Researcher: A helix tryptophan, with a second one a turn away, marks this site on the Rho termination factor-like N-terminal domain-containing protein from Bacillota.

The target sequence is: MILGVSILAKIYAPNKGYAGVTAGVSFSNGVGETEDKWLIQWFKNKGYKVVEEKKLEELTVAELRKMAAEKGIEGYSDMRKAELIKTLEG

The starting antibody Fv is: VH: QVQLVQSGAEVKKPGSSVKVSCKASGYTFTDYFMSWVRQAPGQGLEYLGYIDPEQDLANYNEKFKGRVTITADKSTSTAYMELSSLRSEDTAVYYCARQPIFSGGPGGKYVWGQGTMVTVSS VL: DVVMTQSPLSLPVTLGQPASISCRSSQSLLNPNGVLALNWFQQRPGQSPRRLIYKASDRDSGVPDRFSGSGSGTDFTLKISRVEAEDVGVYYCMQHVQSQITFGQGTKLEIK

Modelled complex:
Amino acid sequence: MILGVSILAKIYAPNKGYAGVTAGVSFSNGVGETEDKWLIQWFKNKGYKVVEEKKLEELTVAELRKMAAEKGIEGYSDMRKAELIKTLEG
Amino acid sequence: QVQLVQSGAEVKKPGSSVKVSCKASGYTFTDYFMSWVRQAPGQGLEYLGYIDPEQDLANYNEKFKGRVTITADKSTSTAYMELSSLRSEDTAVYYCARQPIFSGGPGGKYVWGQGTMVTVSS
Amino acid sequence: DVVMTQSPLSLPVTLGQPASISCRSSQSLLNPNGVLALNWFQQRPGQSPRRLIYKASDRDSGVPDRFSGSGSGTDFTLKISRVEAEDVGVYYCMQHVQSQITFGQGTKLEIK
């Protein structure tokens, strides 16, 4: 985990059809999302499946270029940060 | 009948600490968060934090920067809130509240304690 | 932190007339699956607060149907269709879209 990067976590309820609010996190079809570190730990402690993703906006241009290179994206060295993010999301 | 009964009023000097208790009955203590909210005289509600008694895991309002400690004793179904380094602006009624983990339905209901007046004066 | 701003802060109302209280948040209270993380609380004089509304619009059990909540995103309203004497008190909105829970400043409803 790169220091200073926020984590978006997907939280998978045991019931795949679950729709509701648990600990302030809203679930649809058994999936909830949160960036809150306390809640991420709380769900992990409860045994939920938690899958964490980095937020691209918090990465440096160098880090984003490395990701683009790993994905085989052409022309990434000439892209500005906003272009890199848009390309990596798409 | 769900009930939260808090400890009695306290008068404290600046620089000291106070520990308020909240005894829960009529429900499974570990199925709900227990939160703490205060209200200064003539002022609004201010959230202090909450605890999951099952995990013994507390979450605090950052404003209080380690001055507040929230704990729970599962064996007595009692939650505690301790506030240290008291100042005159900490004079308030302190409430515990059973906070639902799951929203909606009968199990999603808030229940509040009667409040504990804490007066900080020199 | 999510800042919750209520208006008006003081609301004098004639018995039997409607009342409307606004609450605005500094960021969206909409969760990804469309659930709004907003509660309304009532505090009668000398009493502990009680929840009236959750999910922005759902009445808690035992809450009279003259209370209704509405809104989306960052703009929310609590309405009382016909104010009764027992409705005197302070009303608070509260967000829980984040674990750092915050309240609005409160709206004091009075009978004029």

HC and LC denote its heavy and light chains, each numbered sequentially. What kind of evidence do we have?

Modeller: Every structure and binding effect here is a computational prediction, with no experimental measurement behind it. Each round compares one mutation with the incumbent, the best design so far.

Researcher: What does HC Asp52Met do in CDR-H2?

Modeller: It is predicted to bind far worse. The aspartate hydrogen-bonds to target Trp42, rests against it and forms a salt bridge with target Lys46. The variant cannot be placed reliably, but losing both the charge and the hydrogen-bonding oxygens is a likely cause.

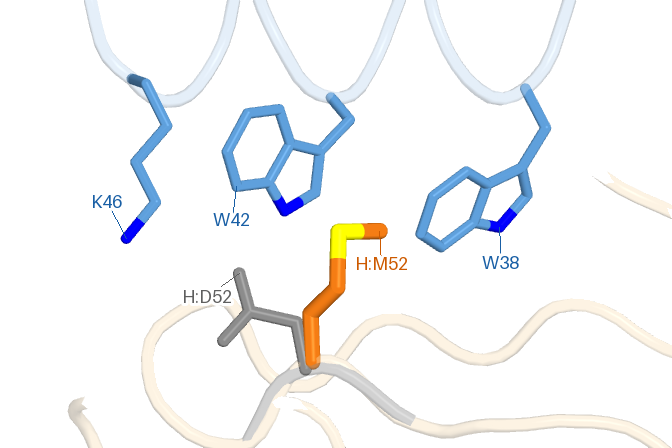
HC Asp52Met overlaid on the earlier pose, with the old side chain gray, the new one orange and target Trp38, Trp42 and Lys46 blue. Here and below, any dashes link polar atoms that lie close in one sampled model; the text follows the consensus of the predictions, so the two can differ.

Researcher: And HC Asn59Ser, in the same loop?

Modeller: That is predicted to be deleterious. Asparagine lies against target Trp38. Serine may be too short to reach the ring, though its modelled position is uncertain.

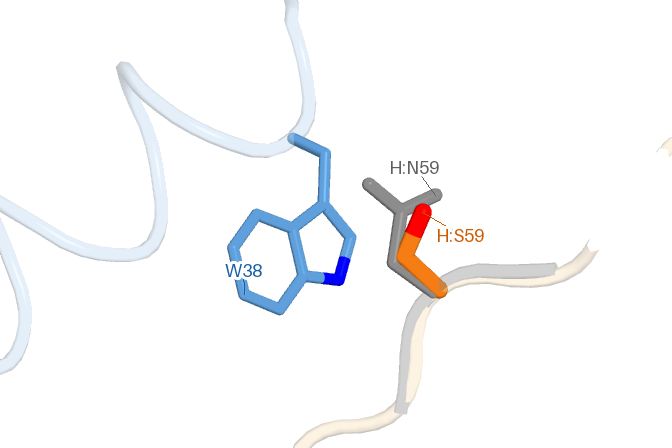
HC Asn59Ser beside target Trp38.

Researcher: How does HC Ile101Tyr fare in CDR-H3?

Modeller: Much worse binding is predicted. Isoleucine touches target Ala23 and Trp42, while its backbone hydrogen-bonds to that of Ala23. No dependable pose emerges for tyrosine, whose large ring might push the paired backbones apart.

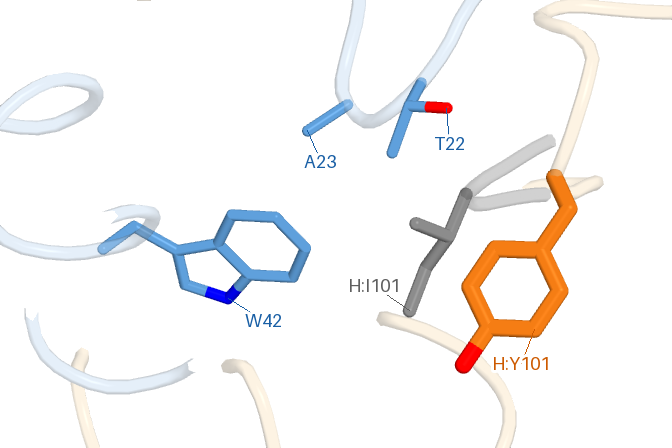
HC Ile101Tyr on the earlier pose, with target Thr22, Ala23 and Trp42.

Researcher: What about HC Ile101Phe?

Modeller: It is predicted to bind worse, a smaller setback than tyrosine. Its contacts are unresolved, but since phenylalanine is also hydrophobic, the fit against target Ala23 and Trp42 probably depends on shape too.

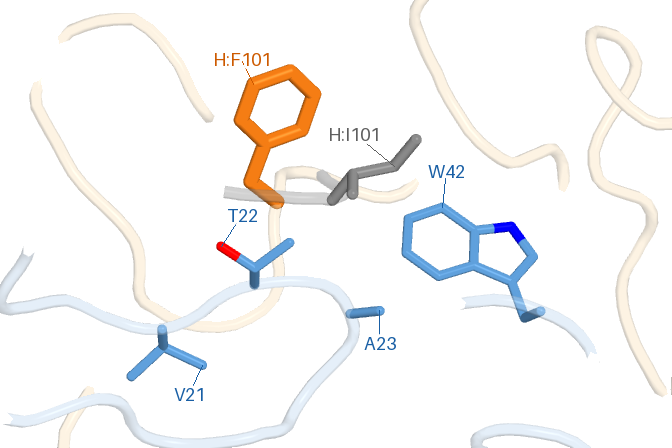
HC Ile101Phe on the earlier pose, with target Val21, Thr22, Ala23 and Trp42.

Researcher: And HC Ile101Pro?

Modeller: Proline is predicted to be strongly deleterious. There is no trustworthy structure to inspect, but proline lacks a backbone amide hydrogen and restricts the loop's shape. Either could disturb the pairing with target Ala23.

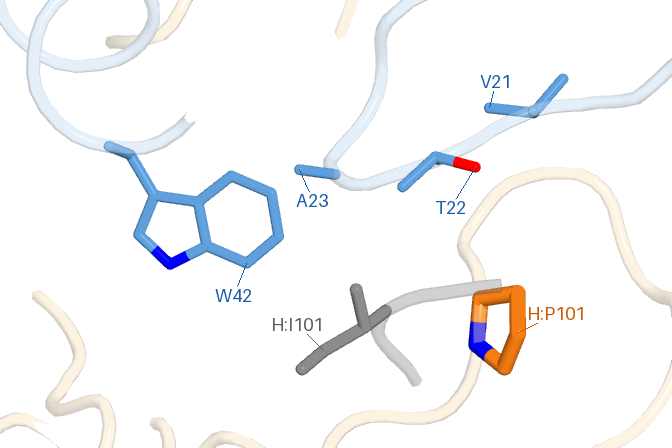
HC Ile101Pro on the earlier pose, with target Val21, Thr22, Ala23 and Trp42.

Researcher: What happens with HC Leu57Glu in CDR-H2?

Modeller: The variant is predicted to bind far worse. Leucine covers parts of target Trp38 and Trp42. Where glutamate settles is unclear, but burying a carboxylate against those rings would presumably strip away its water with little compensation.

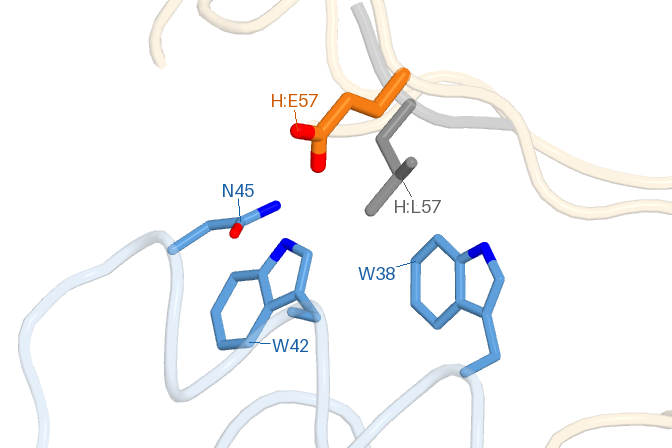
HC Leu57Glu on the earlier pose, with target Trp38, Trp42 and Asn45.

Researcher: And next door, HC Ala58Trp?

Modeller: It too is predicted to be highly deleterious. Alanine hydrogen-bonds to target Trp38 through its own backbone. The variant has no reliable placement; I infer that a bulky indole may shift the backbone that supplies this bond.

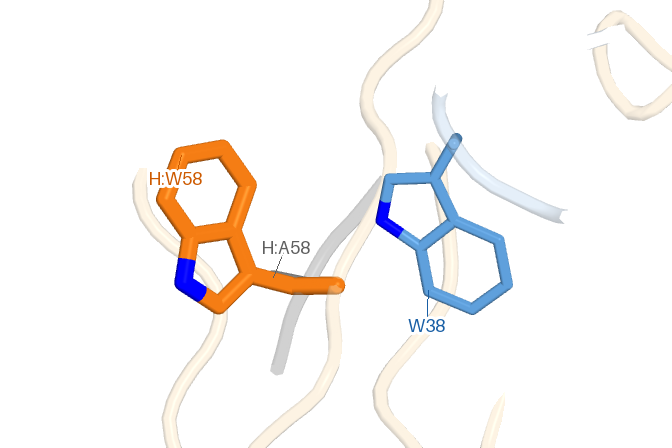
HC Ala58Trp on the earlier pose, with target Trp38.

Researcher: How about LC Val35His in CDR-L1?

Modeller: Binding is predicted to be much worse. Valine sits against target Ser26. A larger, more polar ring may not fit that space, although the variant's geometry is too uncertain to confirm this.

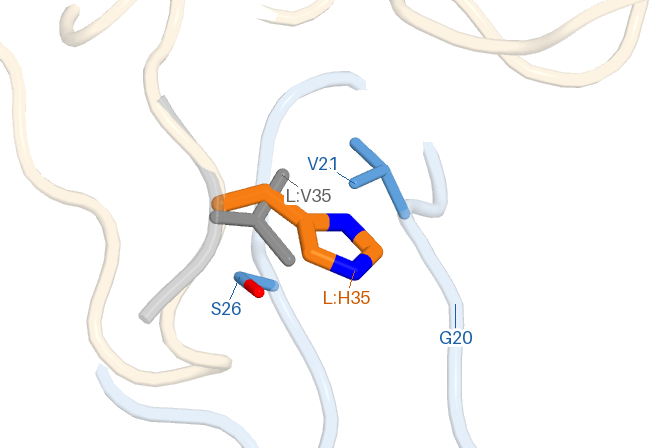
LC Val35His on the earlier pose, with target Gly20, Val21 and Ser26.

Researcher: What does LC Ser99His do in CDR-L3?

Modeller: It is predicted to bind worse, so the starting design remains the incumbent. Serine hydrogen-bonds to target Asp36 through both backbone and side chain, and touches target Leu39. Histidine's contacts cannot be assigned, but it probably struggles to reproduce the small hydroxyl's approach to the carboxylate.

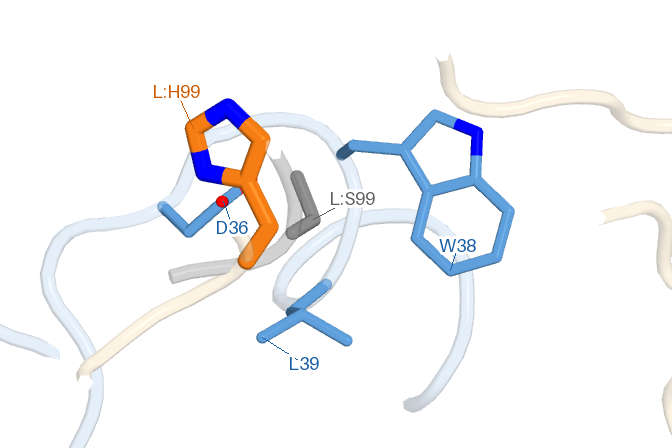
LC Ser99His with target Asp36, Trp38 and Leu39.

Researcher: What about HC Gln55Asn in CDR-H2?

Modeller: This one is predicted to bind better and becomes the incumbent. Glutamine presses against target Trp42, Asn45 and Lys46, hydrogen-bonding to Asn45 and the Trp42 backbone. The shorter asparagine only grazes those residues.

Elsewhere, HC Leu57 gains contact with target Gln41, and LC Ser99 with target Trp38, while LC Asn33 loses its packing against target Phe27 and Ser28. These contacts do not clearly explain the gain. Perhaps a shorter side chain lets the loop settle more easily against the helix.

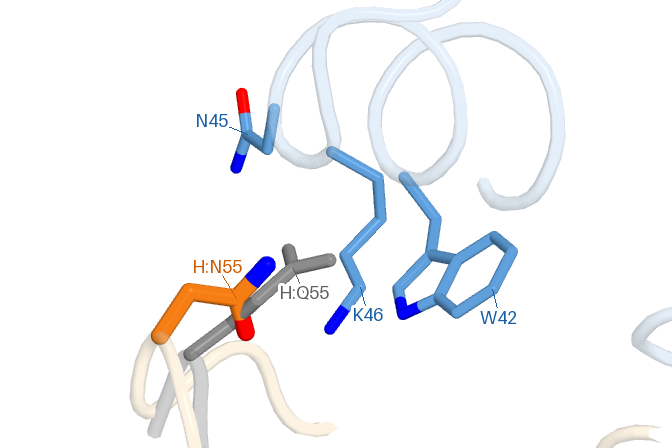
HC Gln55Asn with target Trp42, Asn45 and Lys46.

Researcher: From there, what does HC Asn55Phe do?

Modeller: It is predicted to be severely deleterious, and asparagine stays. The light touch on target Trp42, Asn45 and Lys46 gives way to a complex with no clear arrangement. That would fit a position with little tolerance for bulk.

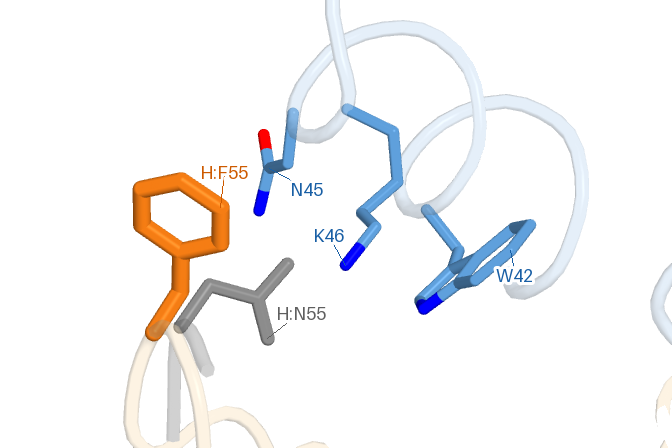
HC Asn55Phe on the earlier pose, with target Trp42, Asn45 and Lys46.

Researcher: How does HC Ile101Val compare?

Modeller: It is predicted to bind far worse, despite removing just one carbon. No reliable pose shows what becomes of the contacts with target Ala23 and Trp42. Together with the rings and proline, it suggests that this spot needs isoleucine's particular size and shape.

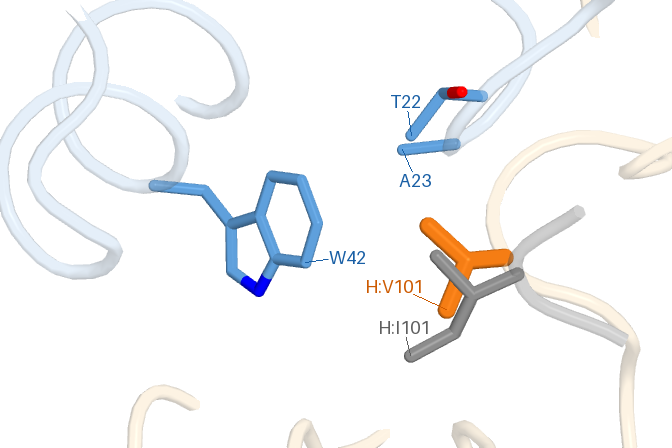
HC Ile101Val on the earlier pose, with target Thr22, Ala23 and Trp42.

Researcher: And LC Asn31Gln in CDR-L1?

Modeller: The mutation is predicted to be beneficial and is carried forward with HC Gln55Asn. Going into this round, LC Asn31 hydrogen-bonds to the backbone of target Gly24. Glutamine keeps that bond and adds packing and a hydrogen bond with target Ser26, while LC Asn33 gains a bond to the backbone of target Phe27. The extra methylene plausibly gives the amide better reach along this strand.

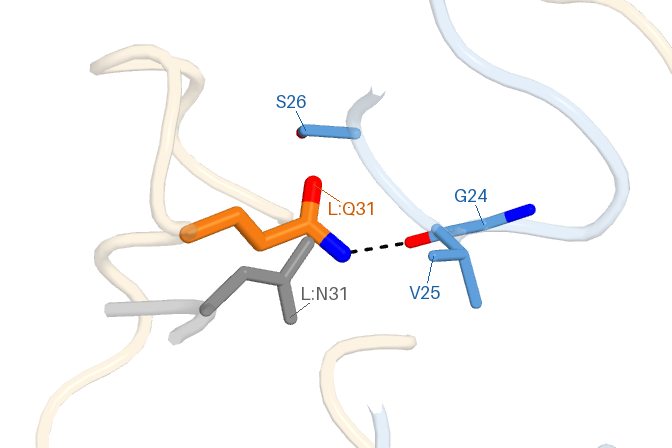
LC Asn31Gln with target Gly24, Val25 and Ser26.

Researcher: What about LC Gln31His?

Modeller: Far worse binding is predicted, so glutamine stays. Histidine yields no credible pose. It can form hydrogen bonds, but its rigid ring may be unable to meet target Gly24 and Ser26 as the flexible amide does.

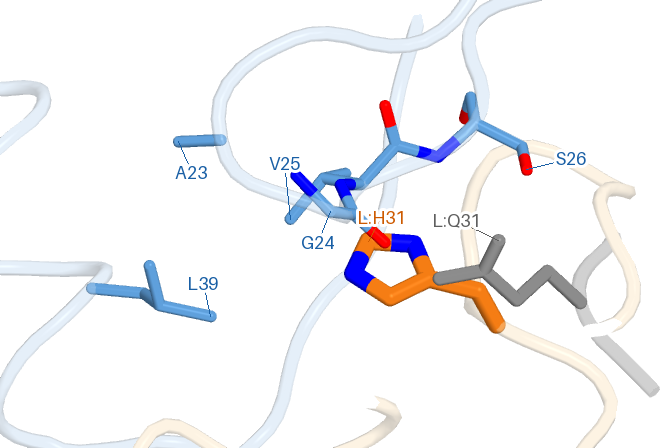
LC Gln31His on the earlier pose, with target Ala23, Gly24, Val25, Ser26 and Leu39.

Researcher: What happens with HC Ser103Glu in CDR-H3?

Modeller: It is predicted to bind better and joins the incumbent. By this round, serine only rests against target Val21. Glutamate keeps that contact and restores a backbone-to-backbone hydrogen bond with Val21 that the starting design also has, while HC Ile101 loses its packing against target Ala23. No salt bridge appears, so the benefit may come from loop positioning.

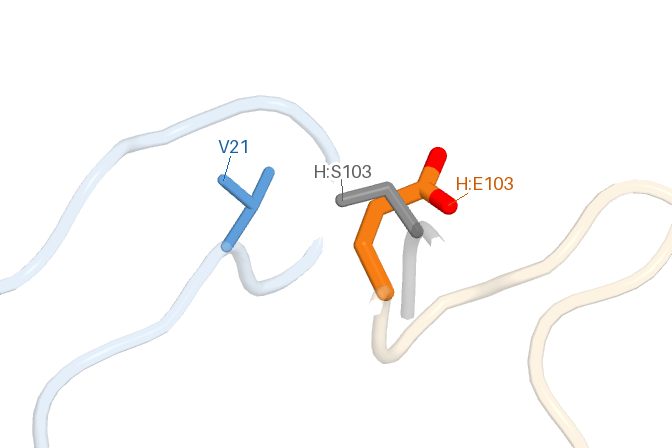
HC Ser103Glu beside target Val21.

Researcher: And HC Glu54Asp in CDR-H2?

Modeller: That is predicted to be neutral, and the incumbent keeps glutamate. Both acids form a salt bridge with target Lys46, perhaps because the flexible lysine accommodates either length.

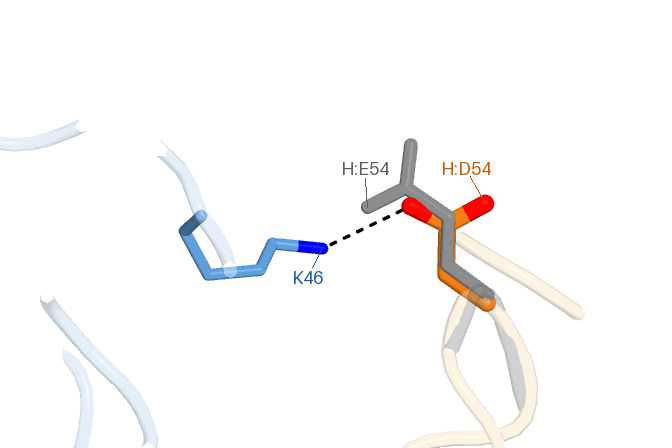
HC Glu54Asp beside target Lys46.

Researcher: How does LC Pro32Phe fare in CDR-L1?

Modeller: It is predicted to bind about as well, so proline is retained. Either residue lies against target Glu33, and the larger ring picks up no new partner, which may explain the lack of change.

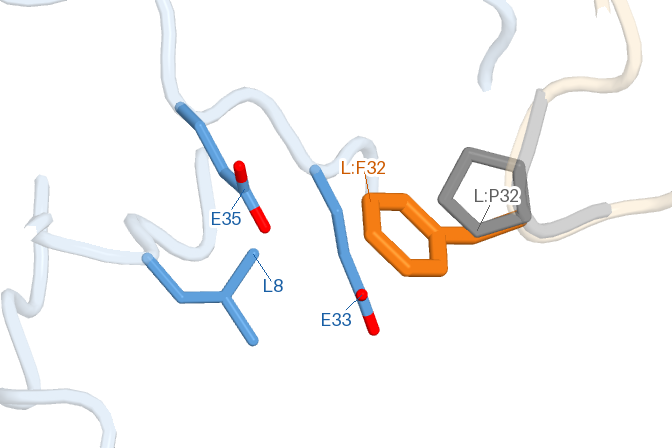
LC Pro32Phe with target Leu8, Glu33 and Glu35.

Researcher: Which design comes out best overall?

Modeller: The one combining HC Gln55Asn, LC Asn31Gln and HC Ser103Glu. It is predicted to bind far better than the start, and its interface is modelled with confidence.

Its sequence is: VH: QVQLVQSGAEVKKPGSSVKVSCKASGYTFTDYFMSWVRQAPGQGLEYLGYIDPENDLANYNEKFKGRVTITADKSTSTAYMELSSLRSEDTAVYYCARQPIFEGGPGGKYVWGQGTMVTVSS VL: DVVMTQSPLSLPVTLGQPASISCRSSQSLLQPNGVLALNWFQQRPGQSPRRLIYKASDRDSGVPDRFSGSGSGTDFTLKISRVEAEDVGVYYCMQHVQSQITFGQGTKLEIK

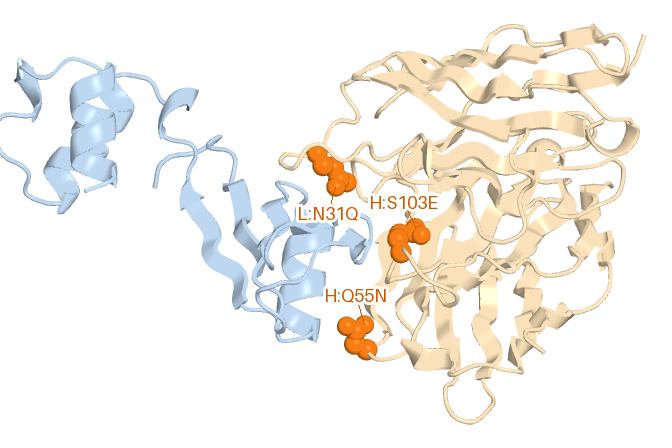
The whole final complex, with the target pale blue, the binder pale orange and side chains that differ from the start as orange spheres.

Researcher: So what does this target want from a binder?

Modeller: The predictions favor a close, largely hydrophobic cover for target Trp38 and Trp42. HC Phe33 and HC Leu57 touch both, HC Tyr50 and HC Asn59 meet Trp38, and HC Ile101 meets Trp42. Beside that patch, acids at HC 52 and HC 54 pair with target Lys46, and either acid serves at HC 54.

From target Val21 to Ser28, they favor hydrogen bonds to the target's backbone. These come from the main chain of HC Ile101 and HC Glu103, and from LC Gln31, LC Asn33 and LC His96. Compact residues are preferred at several other positions: asparagine at HC 55, alanine at HC 58, valine at LC 35 and, facing target Asp36, serine at LC 99.

They argue against aromatic rings at those compact positions or at LC 31, methionine in place of the HC 52 acid, a carboxylate at HC 57 and a shorter side chain at HC 59. LC 32 accepts phenylalanine without gain, whereas at HC 101 the predictions favor isoleucine over every replacement tried, even valine.